A minibinder against a (2Fe-2S)-binding protein from Bacteroidota

The starting design was a 92-residue minibinder that laid its third and fourth helices against an acidic face of the target, a (2Fe-2S)-binding protein from Bacteroidota.

Target sequence: MITIKVQDYSGEIKEIQAPTDMNLSLMELLKANEYPVLATCGGMALCATCHVKVEEGFENLSESGDDELDMIDTLPNAEFNSRLACQLRLKDNMDGMLVRLAADEQDV

Starting design: LARLLRRIIRFARGMAEAPHHVEEEAGMSAEEFIETLREAYRFSLRNMPGARGKRIRRLLNKIYRQYAKWKAGRPVDRAELRRLIRDLARLA

The two are predicted to dock like this:
């Protein structure tokens, strides 16, 4: 089990516990913890509804693939730390990672 | 954009060649670097939808990954940083 910190749209940060031995994505973890992540793709397709910004621990993540970067390029509020949570499988090196929900973020 | 990329390259070179003195060698703080990186990323996203802009954003993402290692006190990949600097300079 690892601890992941999640900042919701209100700015509140909560620590949640994440198993790393169940092949879960960060998207599935966020849904299971009742965060507003609409995952119509079922984890099979890249979609903008799981957009998060990684504020701490970015260096421990796998590199984004071309398909993920192409989807991120369509997002008006994309930043250099943007990831799609469906593309991040939970691993032990993510312990203490801070992510911020970004799918419904105001860009202006 | 070219000015922003040159500033980013200066900091990245510091991380590759002088990791204990990066801010002194680059002439900018880590905070200024992050603001420069953000501005360059946003400009390219809004104004450069083609392959060159996409390539720039991929290079910026990789440079940020090395910065995050440096910030955390972990060793950067110097060879990778040199490659990223070369590739970004060719696009600037």
């Amino acid at each position: 089990m690892i601890t992941i910190k999640v900042q919701d749209y209100s700015g509140e940060i909560k620590e949640i516990q994440a198993p790393t031995d169940m092949n879960l994505s960060l998207m599935e973890l966020l849904k299971a913890n009742e965060y507003p992540v609409l995952a119509t793709c079922g984890g099979m397709a890249l979609c903008a509804t799981c957009h998060v910004k990684v504020e701490e621990g970015f260096e421990n993540l796998s590199e984004s693939g071309d398909d993920e970067l192409d989807m991120i390029d369509t997002l008006p509020n994309a930043e250099f730390n943007s990831r799609l949570a469906c593309q991040l499988r939970l691993k032990d090196n993510m312990d203490g990672m801070l992510v911020r929900l970004a799918a419904d973020e105001q860009d202006v | 954009l070219a000015r922003l990329l040159r500033r980013i390259i200066r900091f990245a070179r510091g991380m590759a060649e002088a990791p204990h003195h990066v801010e002194e060698e680059a002439g900018m703080s880590a905070e200024e670097f992050i603001e420069t990186l953000r501005e360059a990323y946003r400009f390219s996203l809004r104004n450069m939808p083609g392959a060159r802009g996409k390539r720039i954003r991929r290079l910026l993402n990789k440079i940020y990954r090395q910065y995050a290692k440096w910030k955390a006190g972990r060793p950067v990949d110097r060879a990778e940083l040199r490659r990223l600097i070369r590739d970004l300079a060719r696009l600037a």

Helix 3 covered the target loop carrying Ala78, Glu79 and Phe80. Helix 4 paired lysines and arginines with target Glu63, Asp66, Asp70 and Asp73, and its far end rested on target Phe58 and Glu59. All structures, and all verdicts on whether binding rose, fell or held, came from computation rather than measurement. Each mutant was made from the current lead, initially the starting design, and every edit refers to the binder.

The first mutant, Arg65Thr + Arg74Met, replaced two arginines. Arg65 had lain against target Phe58 and Glu63 and hydrogen-bonded to the backbone of target Leu61, while Arg74 had hydrogen-bonded to target Asn60. Computed binding went down. Thr65 only grazed Phe58, and Met74 rested on target Glu59. The lost hydrogen bonds may have been responsible, though the two edits could not be separated.

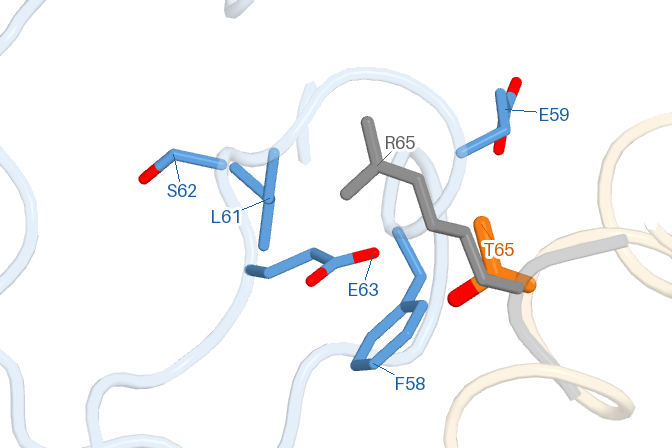
Arg65Thr beside target Phe58, Leu61 and Glu63, with the old side chain gray, the new one orange and target residues blue. Only one of the repeated predictions is pictured each time, with dashes for its possible hydrogen bonds; some don't hold up in repeat predictions, and the text doesn't count them.

Arg38Tyr + Ala68Ser changed residues that had touched target Glu79 and Glu59, respectively. Computed binding stayed about level, and the lead was retained. Both new side chains met the target only lightly, but binder Tyr41, Lys54 and Arg58 gained polar contacts with target aspartates, perhaps in compensation.

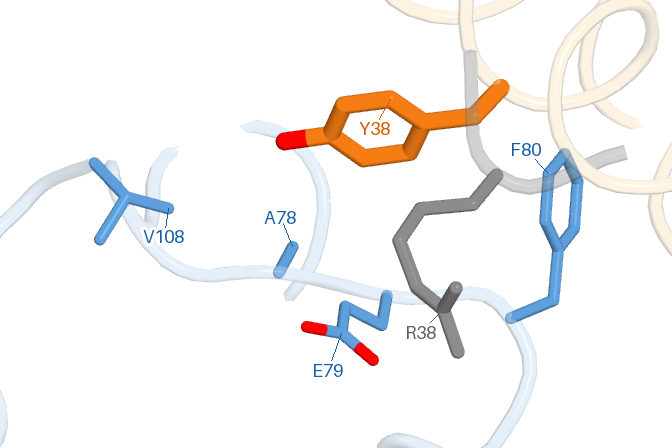
Arg38Tyr near target Ala78, Glu79 and Phe80.

In Arg42Met + Ala68Leu, the arginine had formed a salt bridge with target Glu79 and the alanine had sat against target Glu59. Computed binding went down sharply, and the binder could not be placed reliably. Either the missing charge or crowding by leucine could have been the cause.

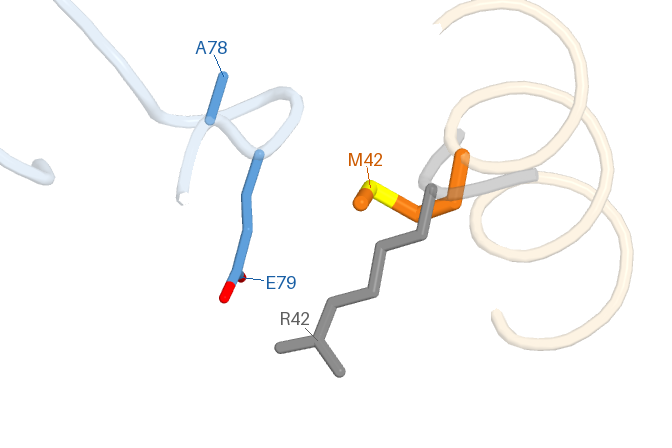
Arg42Met with target Ala78 and Glu79.

Ala68Tyr + Lys69Glu + Arg74Asn altered two residues lying on target Glu59 and the hydrogen-bond partner of target Asn60. The result was a large fall in computed binding, with no dependable model of the complex. Tyrosine may have been too bulky, and glutamate would be expected to repel Glu59.

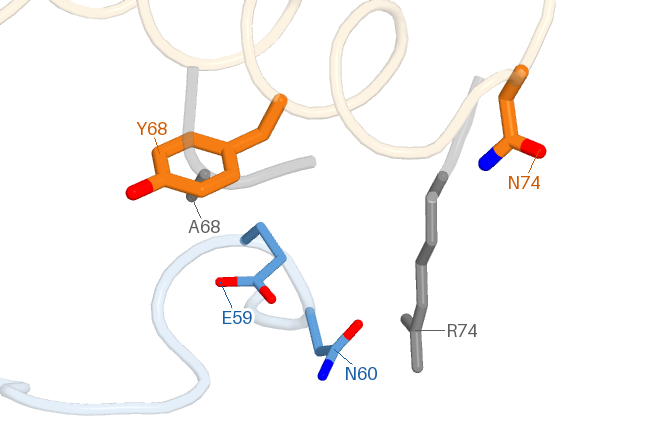
Ala68Tyr and Arg74Asn beside target Glu59 and Asn60.

Ile34Leu + Tyr41Leu changed two neighbours of target Phe80, of which the tyrosine also covered target Ala78 and Glu79. Computed binding was essentially unchanged, and the edits were set aside. Leu34 made no lasting contact, Leu41 still met Glu79 and Phe80, and binder Leu60 came against Phe80. An aliphatic side chain apparently could supply much of the ring's packing.

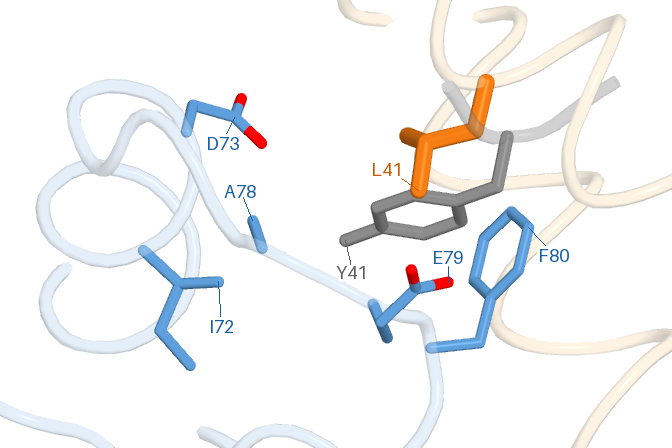
Tyr41Leu among target Asp73, Ala78, Glu79 and Phe80.

Tyr41Asn + Arg58Asn replaced the same tyrosine and an arginine that had paired with target Asp66 and leaned on target Leu69. Computed binding went down. Asn41 kept only target Phe80, Asn58 scarcely reached the arginine's partners, and binder Arg42 lost its salt bridge. Short, neutral amides probably offered too little nonpolar surface at one site and too little reach and charge at the other.

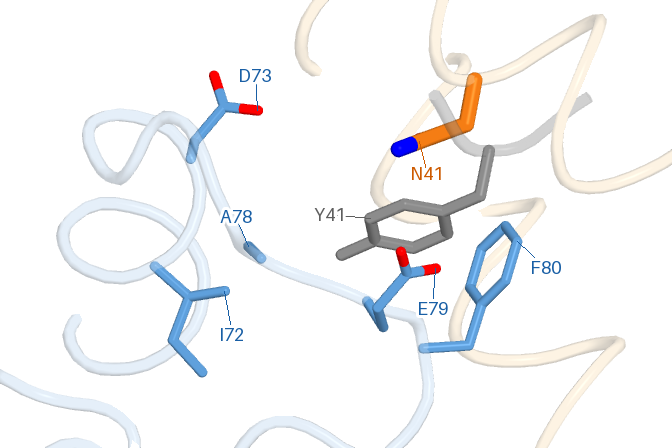
Tyr41Asn among target Asp73, Ala78, Glu79 and Phe80.

Leu1Pro + Lys69Leu changed the terminal residue, which had no lasting contact, and a lysine lying against target Glu59. Computed binding went up, and this mutant became the current lead. Pro1 stayed out of the interface, while binder Leu69 took over the contact with Glu59. The lysine had made no salt bridge there, so leucine may have suited the glutamate's carbon stem better, although an effect of proline could not be excluded.

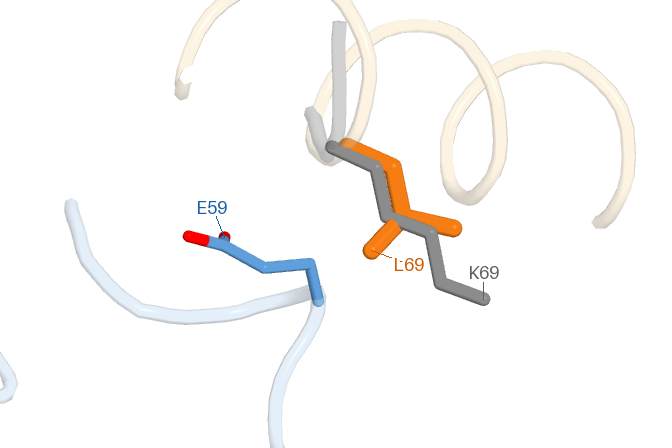
Lys69Leu next to target Glu59.

Arg38Lys + Lys54Arg exchanged basic residues. In the current lead, Arg38 lay on target Glu79 and Phe80, and Lys54 paired with target Asp70 and touched target Asp73. The exchange sent computed binding down. Arg54 formed salt bridges with both aspartates, but Lys38 kept only Phe80. Poorer coverage of the loop may have outweighed the added bridge.

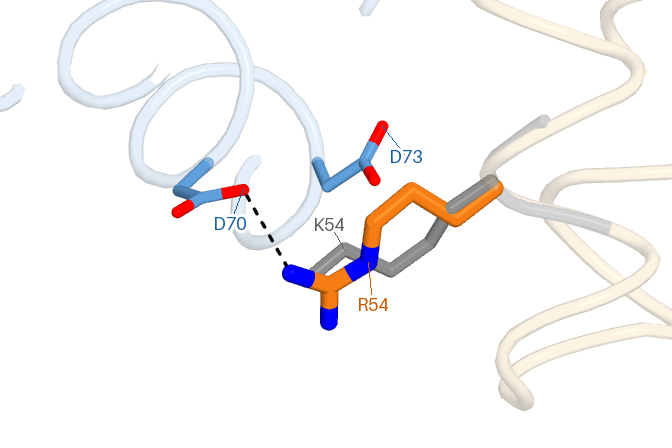
Lys54Arg with target Asp70 and Asp73.

Tyr64Pro + Leu69Lys replaced a ring that spanned target Phe58, Phe80 and Asn81, together with the leucine on target Glu59. Computed binding went far down. Pro64 still met both phenylalanines, but Lys69 made no persistent contact and binder Arg74 lost its bond to target Asn60. Proline, lacking a backbone amide hydrogen, probably disturbed helix 4, and restoring lysine may have added to the cost.

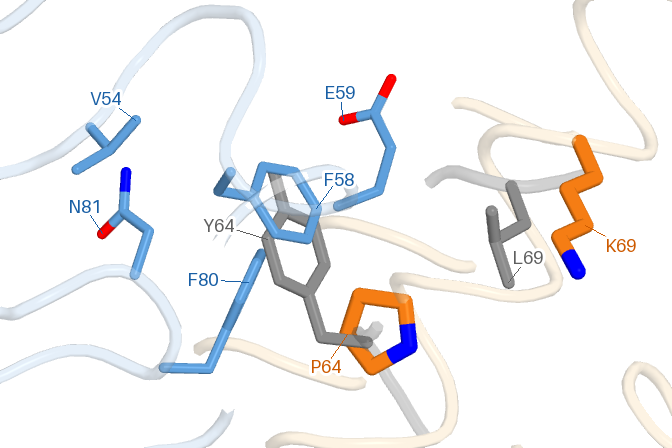
Tyr64Pro and Leu69Lys near target Phe58, Glu59, Phe80 and Asn81.

In Leu45Phe + Arg57Gln, the leucine had touched target Asp73 and Ala78, and the arginine had formed a salt bridge with Asp73. Computed binding held about steady, so the lead stood. Phe45 rested on Asp73 and Gln57 only brushed it, while binder Tyr41 gained a hydrogen bond to it that may have offset the lost bridge.

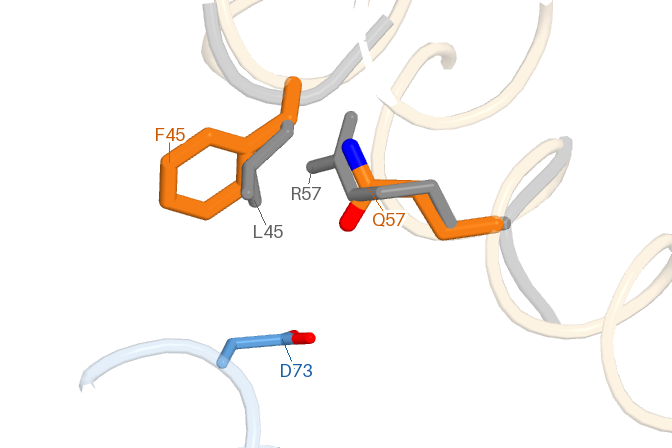
Leu45Phe and Arg57Gln at target Asp73, with the old binder laid onto the new pose.

Leu45Met + Arg65His + Ala68Arg changed that leucine again, an arginine bonded to the target backbone at Glu59, Leu61 and Ser62, and the alanine on Glu59. Computed binding dropped steeply. Met45 made only glancing contacts, and His65 lay on target Phe58 and Glu63 without the backbone bonds. Arg68 gained a salt bridge to Glu59, but binder Leu69 lost its contact there, suggesting that a long side chain at 68 disturbed the local fit.

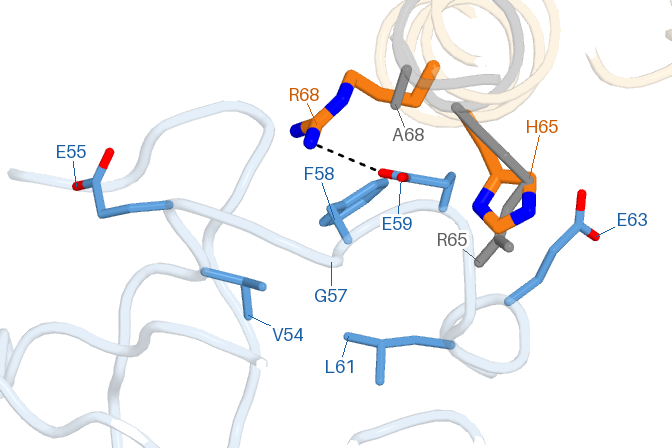
Arg65His and Ala68Arg around target Phe58, Glu59, Leu61 and Glu63.

Ile34Val + Leu69Val shortened one residue that grazed target Phe80 and another that lay on target Glu59. Computed binding went down by a wide margin. Val34 still grazed Phe80, while Val69 hardly reached Glu59. Valine is less suited to helices than leucine, but the contacts alone did not explain so large a fall.

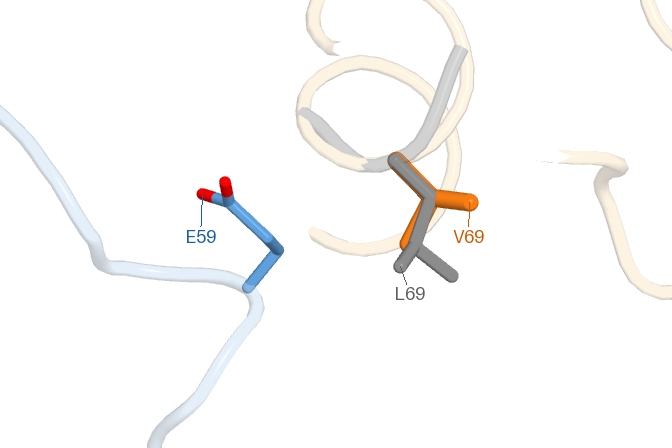
Leu69Val next to target Glu59.

Arg38Trp + Arg65Asn replaced the arginine on target Glu79 and Phe80 and the backbone-bonding arginine, which also sat close to target Arg83. Computed binding went up, making this the current lead. Trp38 spread across target Ala78, Glu79 and Phe80, while Asn65 only skimmed the surface. Binder Tyr41 gained a hydrogen bond to target Asp73 and binder Lys54 a salt bridge to target Asp66, although binder Arg42 lost its bridge. Broader loop coverage, relief of repulsion from Arg83, or both may have helped.

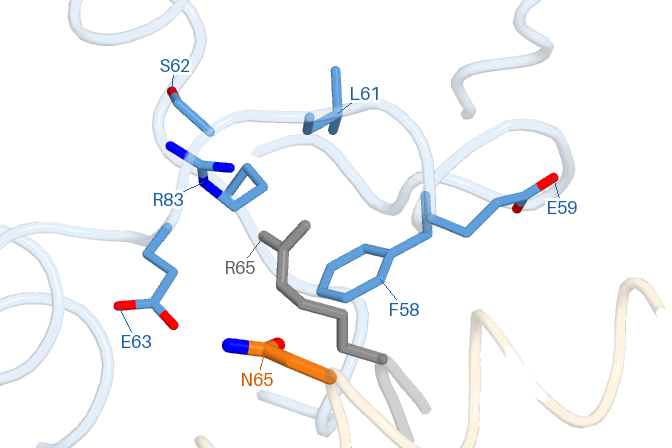
Arg65Asn near target Phe58, Glu63 and Arg83.

Arg42Leu + Ala68Thr changed the now disengaged arginine and the alanine resting on target Phe58 and Glu59. Computed binding hardly moved, and neither edit was kept. Leu42 found no regular partner, and Thr68 preserved both of the alanine's contacts, suggesting room for a modestly larger side chain.

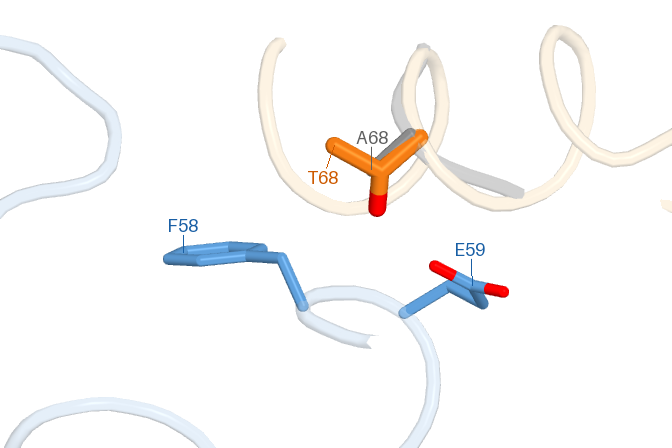
Ala68Thr against target Phe58 and Glu59.

In Lys54Ser + Arg58Gln + Leu69Val, both basic residues had paired with target Asp66 and Asp70, the arginine also with target Asp73, and the leucine had touched target Glu59. Computed binding went down heavily, and no trustworthy placement emerged. Removing positive charge opposite the aspartates was a likely cause, though valine may have shared the blame.

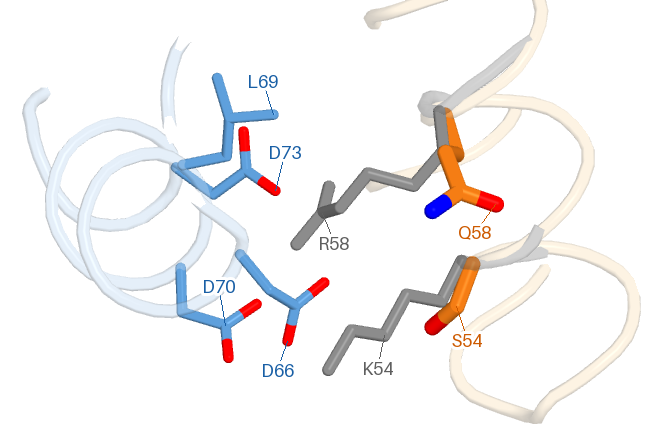
Arg58Gln and Lys54Ser near target Asp66, Asp70 and Asp73, with the mutant laid onto the earlier design's pose.

Leu37Met + Trp38Leu + Ala72Ser changed a leucine on target Phe80, the tryptophan across the same loop, and an alanine that had come to touch target Glu59. Computed binding rose, and all three edits passed into the current lead. Met37 lay on Phe80, Leu38 on target Glu79 and Phe80, and Ser72 on Glu59, while binder Tyr64 regained target Asn81. The fit around Phe80 may have improved, but such similar contacts singled out no edit.

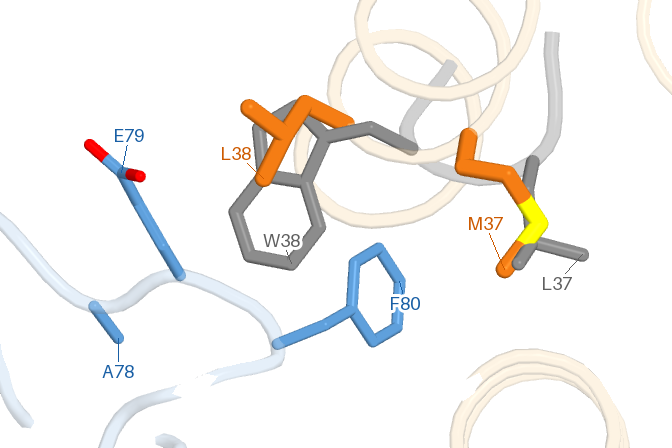
Trp38Leu and Leu37Met beside target Ala78, Glu79 and Phe80.

Arg58Tyr + Lys62His + Leu69Phe replaced the arginine paired with the target aspartates, a lysine paired with target Glu63, and a leucine now only brushing target Glu59. Computed binding went down greatly, leaving the binder's position uncertain. The largely uncharged rings presumably could not stand in for the salt bridges.

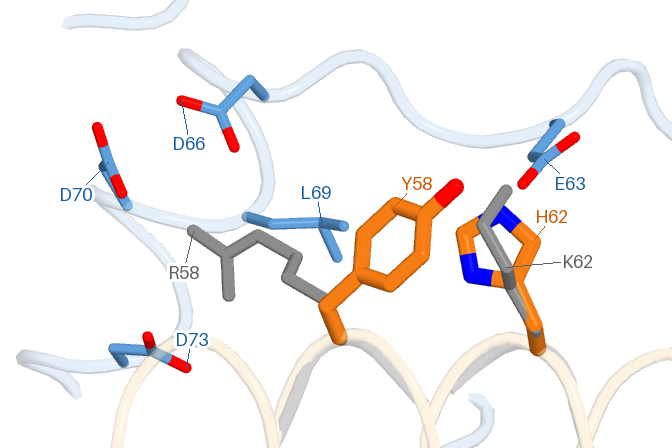
Arg58Tyr and Lys62His near target Glu63, Asp66, Asp70 and Asp73, with the mutant laid onto the earlier design's pose.

The best design differed from the start by Leu1Pro + Leu37Met + Arg38Leu + Arg65Asn + Lys69Leu + Ala72Ser. Its computed binding was far higher than that of the starting design, and its interface was predicted with confidence.

Final design: PARLLRRIIRFARGMAEAPHHVEEEAGMSAEEFIETMLEAYRFSLRNMPGARGKRIRRLLNKIYNQYALWKSGRPVDRAELRRLIRDLARLA

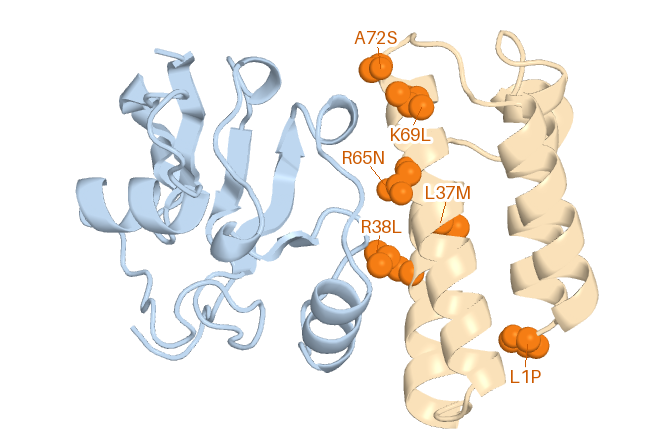
The final complex, with the target pale blue, the binder pale orange and side chains that differ from the start as orange spheres.

The predictions favored a binder that met the target's acidic helix with long, positive side chains and surrounded target Phe80 with nonpolar ones. Binder Lys54, Arg57 and Arg58 engaged target Asp66, Asp70 and Asp73, and binder Lys62 paired with target Glu63. Arg57 appeared replaceable, whereas every mutant lacking Arg58 fared worse, always alongside other edits. Binder Met37, Leu38, Tyr41, Leu60 and Tyr64, joined by Asn61, enclosed Phe80, and Tyr64 also reached target Phe58.

Near target Phe58 and Glu59, the predictions favored fit over added charge, with a small residue such as alanine, serine or threonine at binder position 68 and leucine at 69. Judging from combined edits, they disfavored bulky residues at 68, valine at 69, proline within helix 4, and the loss of positive charge at the centre of the aspartate cluster.